# Fitting a nanobody to 6-carboxy-5,6,7,8-tetrahydropterin synthase

A tryptophan in a loop is the landmark of this site on bacterial 6-carboxy-5,6,7,8-tetrahydropterin synthase. Around it lie helical segments, several acidic side chains and a loop containing a proline.

Target sequence: MIIYKSFTFDSAHYLPEVQKGHKCGNMHGHTYSLKVFVSGEIDPVTCWFMDFEDLKNTINPVIARLDHQVLNEIEGLENPTTENVVIWIWNQIYSRLPELVKLELSETPGSGVIYEGR

Starting nanobody: ELQLVESGGGLVQAGGSLTVSCAASGFDITLAYMGWSRQAPGKERELVAAINGFGVTKYADTVKGRFTISRDNAKNTLYLQMNSLKPEDTAMYYCAAKYRDVDSRDPEPKDYWGQGTQVTVSG

Co-folded model of the target and the binder:
């Protein structure tokens, strides 16, 4: 069984066009929607399981590093495409969350990126 | 080689306290879902307490408020502080880890167990 929880964060990024003396109108803000998918089964050997509250408490600190931030200013997100953002999020959690199955990140409704690791 | 070695079990009177330890080698415990399970004779193994790589803890309802899971990252050691012990807490206590080696060609997480340490509570 796979469980998931949805998270949102509001972040901005600069447009790729830069000229000396350019107007300050290149900032774009988005409400991102992230779904984090983990194994939610009771492991028959270890007797462990992850529930929705555990998942929320695990992921919220990662969300806090993105929320209300300019993504271009975060180390590793200097080019904050949706693909690069989802990979960055994966890299923050993959080594410490063995239950992680996949991420889905949407920058605008109707489209998004699915990332399952390489 | 990954190993988990429990210690600190023993005989204790009801109402007493005991700390069990799990020394880990071959991996960094902050990169794993670590925990304690227990098995009494004739019973199925049950989760007692767990801590994930981000420090989020989980406790069985039967031990909440009495037991505390913790880790010393410098010693790569997991602890279970058991207070207000009851005869019903008598069991073999096992340290366990679910660990994914991100440097391995096989990225599937694997489960690891210690041999257990006996806790006996006389009442």
């Amino acid at each position: 069984m796979i469980i998931y929880k949805s998270f949102t964060f509001d972040s901005a990024h600069y447009l790729p066009e830069v000229q000396k003396g350019h107007k300050c109108g290149n900032m774009h803000g988005h409400t991102y929607s992230l779904k984090v998918f983990v194994s939610g089964e009771i492991d028959p050997v270890t007797c462990w399981f992850m529930d929705f509250e555990d998942l929320k408490n695990t992921i919220n600190p990662v969300i806090a590093r993105l929320d209300h931030q300019v993504l271009n200013e975060i180390e590793g997100l200097e080019n904050p495409t949706t693909e690069n953002v989802v990979i960055w999020i994966w890299n923050q959690i993959y080594s410490r969350l063995p239950e992680l199955v996949k991420l889905e990140l949407s920058e605008t409704p109707g489209s998004g990126v699915i990332y399952e690791g390489r | 080689e990954l190993q988990l070695v429990e210690s600190g079990g023993g005989l204790v009177q009801a109402g007493g306290s005991l700390t069990v330890s799990c020394a880990a080698s071959g991996f960094d415990i902050t990169l794993a879902y670590m925990g304690w399970s227990r098995q009494a004779p004739g019973k199925e193994r049950e989760l007692v307490a767990a801590i994930n790589g981000f420090g989020v803890t989980k406790y069985a309802d039967t031990v909440k408020g009495r037991f505390t899971i913790s880790r010393d990252n410098a010693k790569n050691t997991l602890y279970l502080q058991m207070n207000s012990l009851k005869p019903e807490d008598t069991a073999m206590y096992y340290c366990a880890a679910k660990y994914r080696d991100v440097d391995s060609r096989d990225p599937e997480p694997k489960d690891y167990w210690g041999q257990g340490t006996q806790v006996t509570v006389s009442g």

Every structure here, like every gain, loss or lack of effect, is a computed estimate and not a measurement. Residues are numbered sequentially along each chain, not by an antibody scheme. Each mutant is compared with its parent, the best design so far, and replaces it only if superior.

## CDR3 and the loop around target P98

The first mutant combines R100I and D111Y in CDR3. Binder R100 rests against target Y94 and P98 and hydrogen-bonds to the backbone of L97, P98 and L100, while binder D111 sits near the like-charged target D43. Predicted affinity decreases, and no reliable binding pose emerges. An isoleucine side chain cannot make arginine's hydrogen bonds, a loss that may outweigh any relief of charge repulsion.

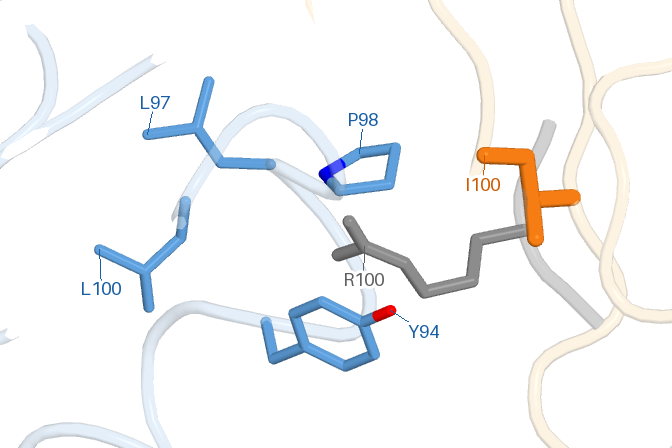
R100I beside target Y94, L97, P98 and L100, with the old side chain gray, the new one orange and target residues blue. Only one of the repeated predictions is pictured each time, with dashes for its possible hydrogen bonds; the text counts only contacts that most of the models share.

## CDR2 against the helices

Next come G35I in CDR1 and F54D in CDR2. The glycine only grazes the landmark tryptophan, target W48, whereas the phenylalanine lies against target T58, I93 and R96. This mutant is inferior by the score and cannot be placed with confidence. Aspartate probably suits a largely nonpolar contact poorly, even with an arginine nearby, though the added bulk at position 35 may also matter.

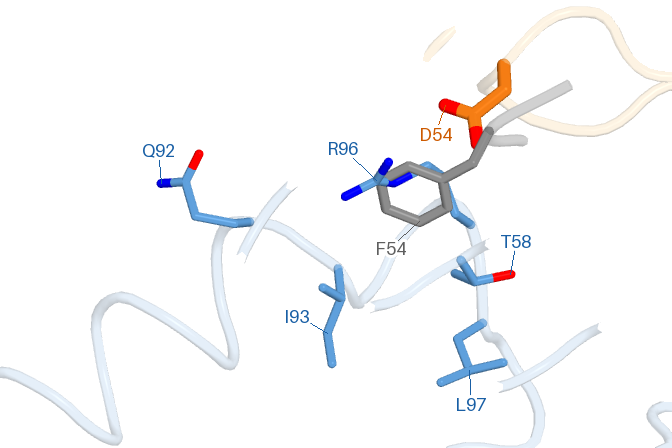
F54D with target T58, I93 and R96.

F54L changes the same ring, now together with K58S, which removes a CDR2 lysine that forms salt bridges with target D51 and D54. The predicted effect is negative. The pose is uncertain, so the cause is too, but leucine may cover less of the helical surface than phenylalanine does.

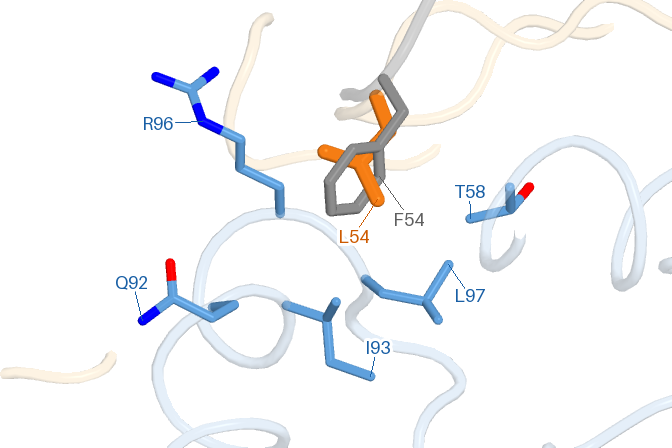
F54L near target T58, I93 and R96.

F54M alone replaces the ring that meets target T58, I93 and R96 with a flexible, sulfur-containing chain. It is predicted to be harmless but no improvement, so the parent keeps F54. Methionine touches the same residues, and binder K58 gains a hydrogen bond to the backbone of target F49. This patch apparently needs a sizeable hydrophobic group, which need not be aromatic.

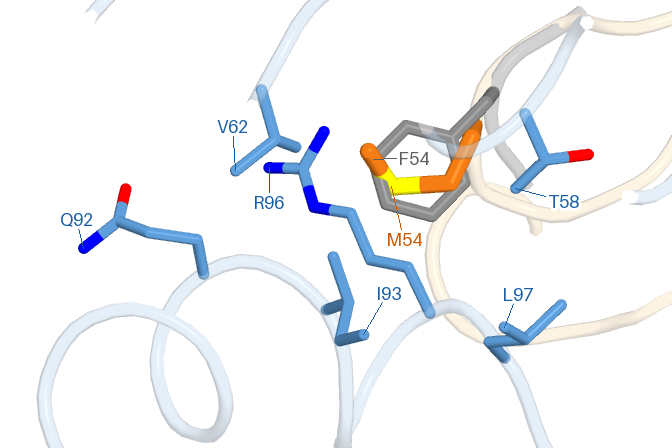
F54M among target T58, V62, I93 and R96.

## The acidic flanks of the site

K58S returns, paired with D111N. This removes both the lysine bridging to target D51 and D54 and the aspartate close to target D43. Predicted affinity increases, and the mutant becomes the parent. Binder S58 makes only light contact with target D54, which binder V56 now leans on, and N111 settles against target T46. Asparagine keeps roughly the shape of aspartate without its charge, so relief of repulsion is a plausible reason, although the two substitutions cannot be separated. The salt bridges, at least, appear dispensable.

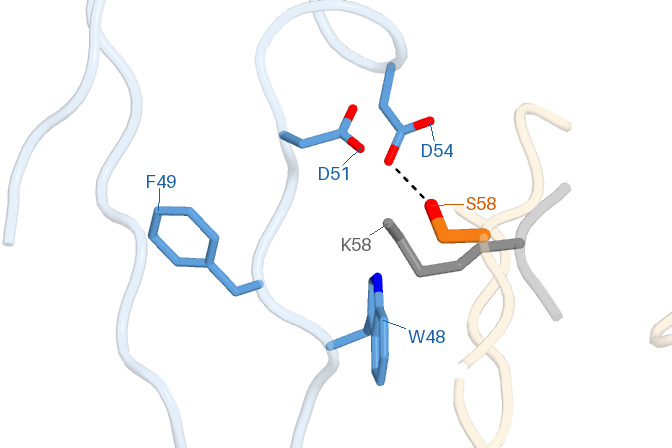
K58S with target W48, F49, D51 and D54.

G53A adds a methyl group to a CDR2 glycine that brushes target R96, and N111I replaces the asparagine lying against target T46. The predicted effect is strongly negative, with no dependable pose. Glycine may permit a loop shape that alanine resists, or the branched, nonpolar isoleucine may fit badly near target D43.

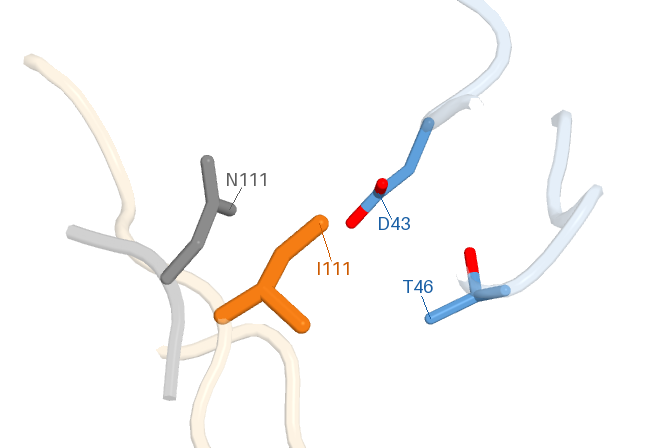
N111I beside target D43 and T46.

N52S shortens a CDR2 asparagine that contacts target M50 and hydrogen-bonds to target T58, while N111D restores the original acid next to target T46. By the score, this mutant is far inferior, and its placement is unresolved. Serine may be too short to keep the hydrogen bond, and aspartate probably brings back the repulsion with target D43.

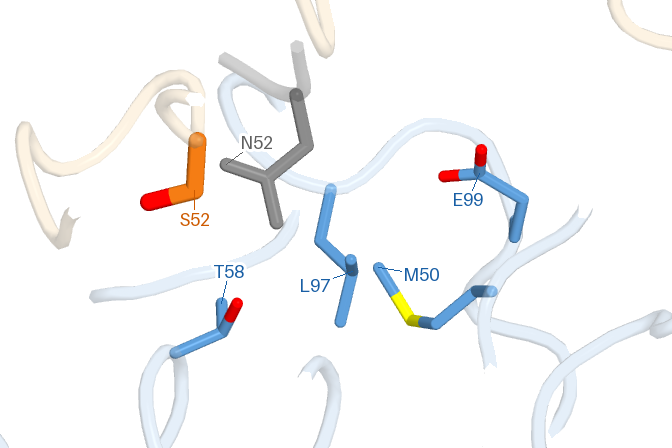
N52S with target M50, T58, L97 and E99.

## Around target W48, P98 and E99

The next pair is T57I in CDR2 and K98L in CDR3. Both old residues are marginal contacts: the threonine just reaches target D54, and the lysine skims target S39 and P98. The pair is predicted to be helpful and is carried forward. Binder I57 remains peripheral, but L98 fits against target G40, P98 and E99. Binder L47 also shifts from target W48 to F49, which binder S58 now meets too. The contacts suggest that leucine's nonpolar fit against the proline is the benefit, though it is not tested alone.

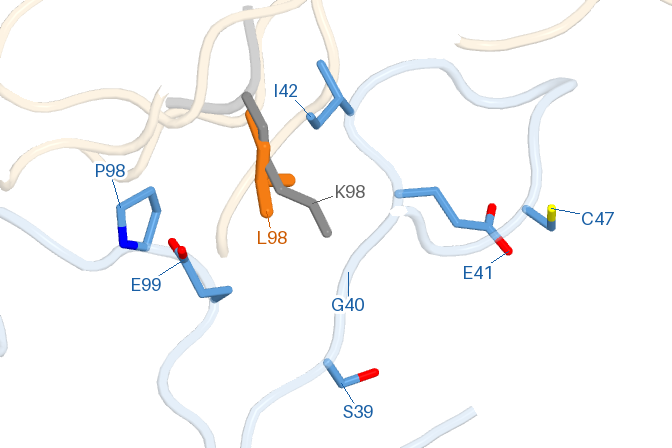
K98L among target S39, G40, P98 and E99.

Y33R is a single CDR1 substitution, replacing a tyrosine that touches target I42, W48, M50 and E99. The predicted effect is positive, and R33 joins the parent. Arginine still lies against target W48 and E99, and it adds a salt bridge to E99 and a hydrogen bond to the F49 backbone. Among smaller rearrangements, binder L47 returns to target W48 and binder P109 meets target P98. Arginine likely suits this spot because it can lie along the tryptophan while its tip satisfies polar partners.

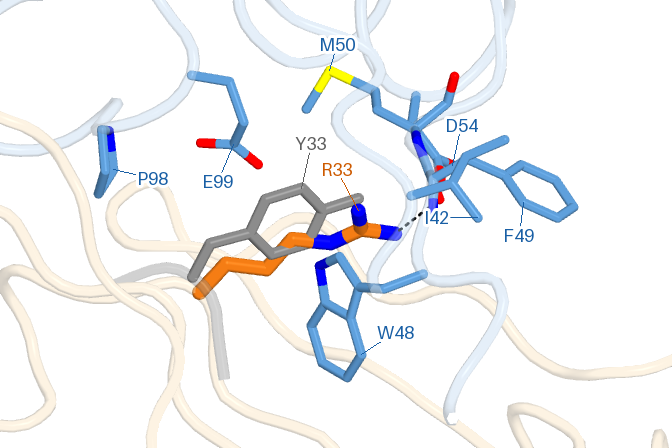
Y33R with target I42, W48, F49, M50 and E99.

S58T enlarges a serine that now hydrogen-bonds to target D54, and L98K puts lysine back where leucine meets target P98 and E99. Predicted affinity decreases, so the parent stands. Both new residues keep those contacts, while in the framework R45 gains contacts with target V45 and C47 and W113 loses target T46. These changes do not clearly explain the result, though partly burying a charged lysine may be costly.

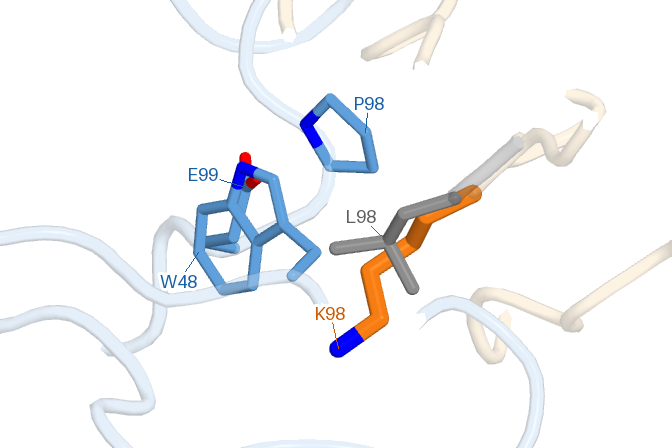
L98K beside target W48, P98 and E99.

F54L and R100G together shrink the ring on target T58, I93 and R96 and remove the side chain bonded to the target backbone at L97, P98 and L100. The combination is predicted to be very harmful, and no credible pose remains. It probably weakens two anchors at once, with glycine perhaps also loosening CDR3.

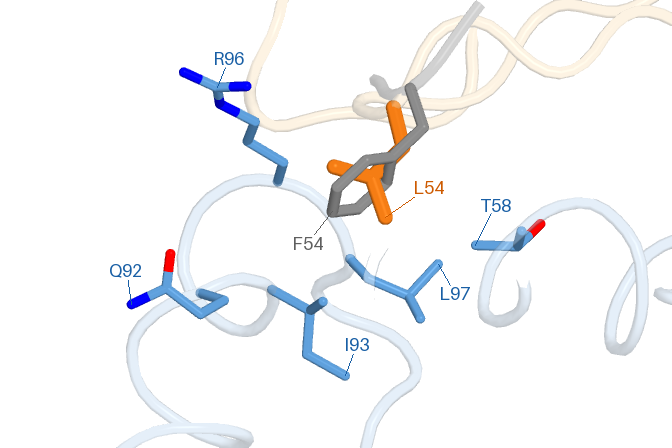
F54L with target T58, Q92, I93, R96 and L97.

R33Q removes the charge paired with target E99 beside W48, and S58Y replaces the serine bonded to target D54. Predicted affinity is essentially unchanged, and neither substitution is kept. Binder Q33 hydrogen-bonds to target E99 and to the W48 backbone, and it rests on that tryptophan, as binder Y58, N52 and V56 now do. A neutral hydrogen-bond donor may therefore serve at position 33, or the extra packing may compensate for the lost salt bridge.

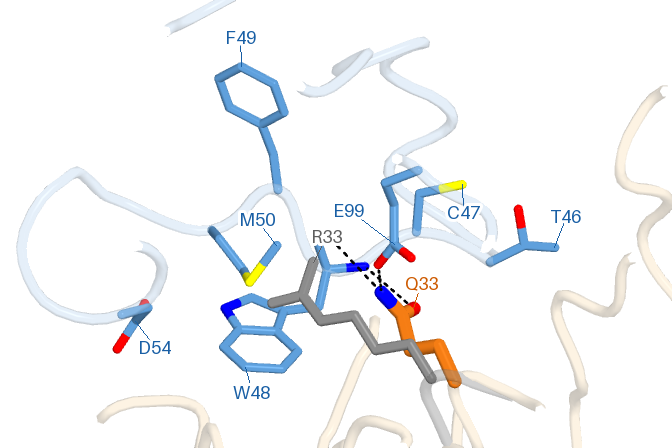
R33Q near target W48, F49 and E99.

## The rim at target D54

I57L and S58T are conservative substitutions at a glancing contact and a hydrogen bond, both with target D54. The mutant is about level with the parent by the score and is not adopted. Both interactions persist. Since threonine is tolerated here, L98K becomes the likelier cause of the earlier decline with S58T.

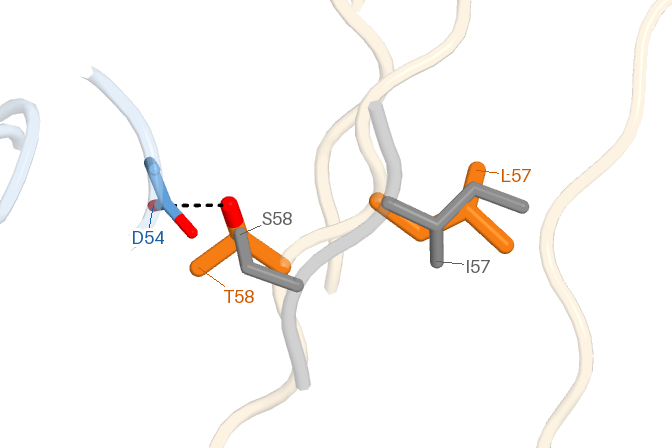
S58T and I57L beside target D54.

## CDR1 and its CDR3 neighbors

R33F and L98Y introduce aromatic rings where arginine engages target W48, F49 and E99 and leucine lies against target P98 and E99. The predicted effect is negative. Binder F33 retains only the W48 contact, and although Y98 keeps leucine's partners, binder P109 loses target P98. Losing the polar bonds at position 33 is a likely cost, and tyrosine's bulk may add to it.

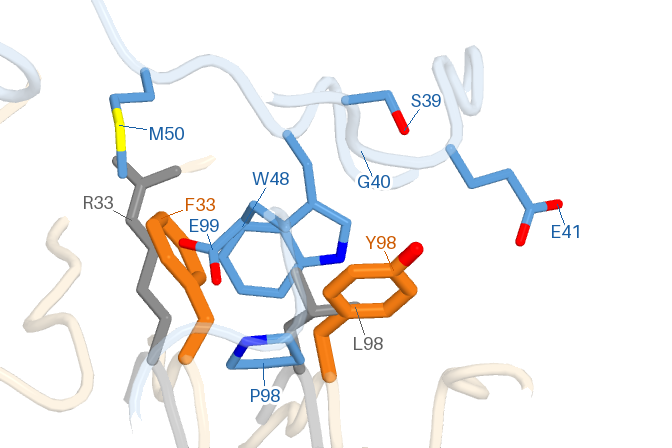
R33F and L98Y with target W48, M50, P98 and E99.

A32V enlarges a CDR1 alanine at the fringe of target P98, while R100V replaces the arginine that rests on target Y94 and P98 and bonds to the nearby backbone. Predicted affinity decreases sharply, leaving no trustworthy pose. Valine, like isoleucine and glycine, cannot supply those hydrogen bonds, although crowding at position 32 could contribute.

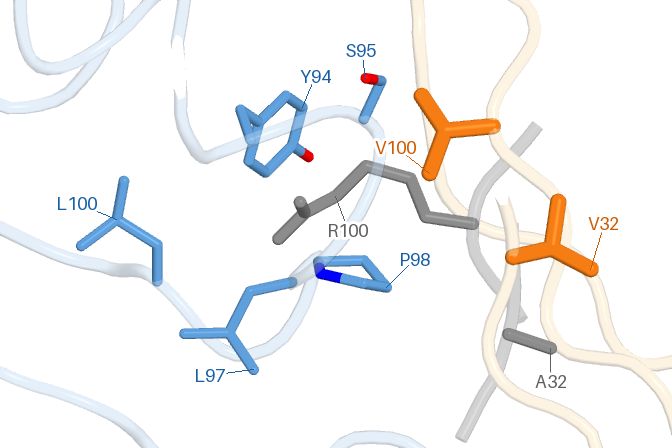
R100V and A32V with target Y94, L97, P98 and L100.

A32P and G35M alter two small CDR1 residues that lightly touch target P98 and W48, respectively. The mutant is inferior by the score. The new side chains touch the same residues just as lightly, so the contacts offer no explanation; strain within the nanobody is one possibility.

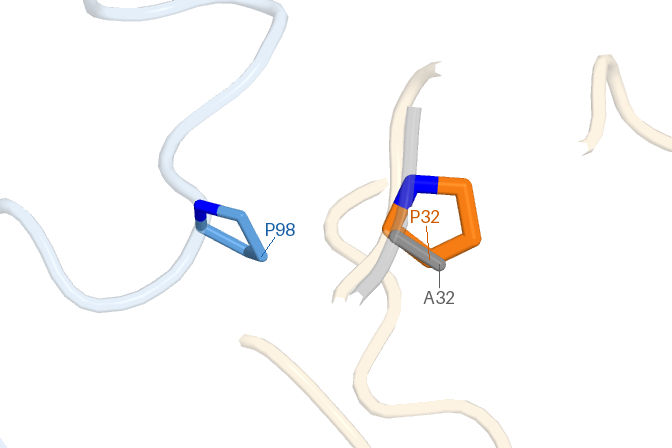
A32P beside target P98.

## The whole interface

The best design is the parent established by Y33R, which also carries T57I, K58S, K98L and D111N. It is far superior to the starting nanobody by the score, and its interface is predicted with moderate confidence.

Final nanobody: ELQLVESGGGLVQAGGSLTVSCAASGFDITLARMGWSRQAPGKERELVAAINGFGVISYADTVKGRFTISRDNAKNTLYLQMNSLKPEDTAMYYCAALYRDVDSRDPEPKNYWGQGTQVTVSG

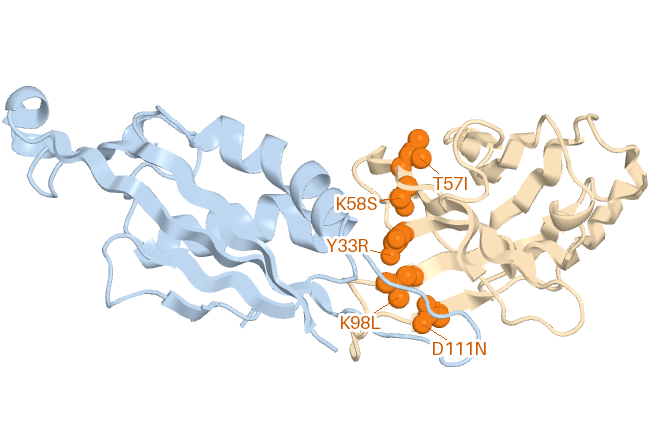
The final complex, with the target pale blue, the binder pale orange and side chains that differ from the start as orange spheres.

The predictions favor a binder with a long hydrogen-bond donor at position 33, such as arginine, that lies on target W48 and reaches both E99 and the loop backbone. At binder position 54, they favor phenylalanine or methionine against the helices. They also support keeping binder R100 bonded to the backbone around target P98, L98 against that proline and N52 bonded to target T58, although this evidence comes from paired substitutions. Neutral polar residues suit the acidic flanks: serine or threonine at binder position 58 and asparagine at 111.

The same predictions argue against an acid or a branched hydrophobe at binder position 111, lysine at 98, aspartate or leucine at 54, a purely nonpolar ring at 33, and shorter side chains at 52 or 100. Binder A32, G35 and G53 are best left small, since every mutant that enlarges one of them is predicted to lose affinity.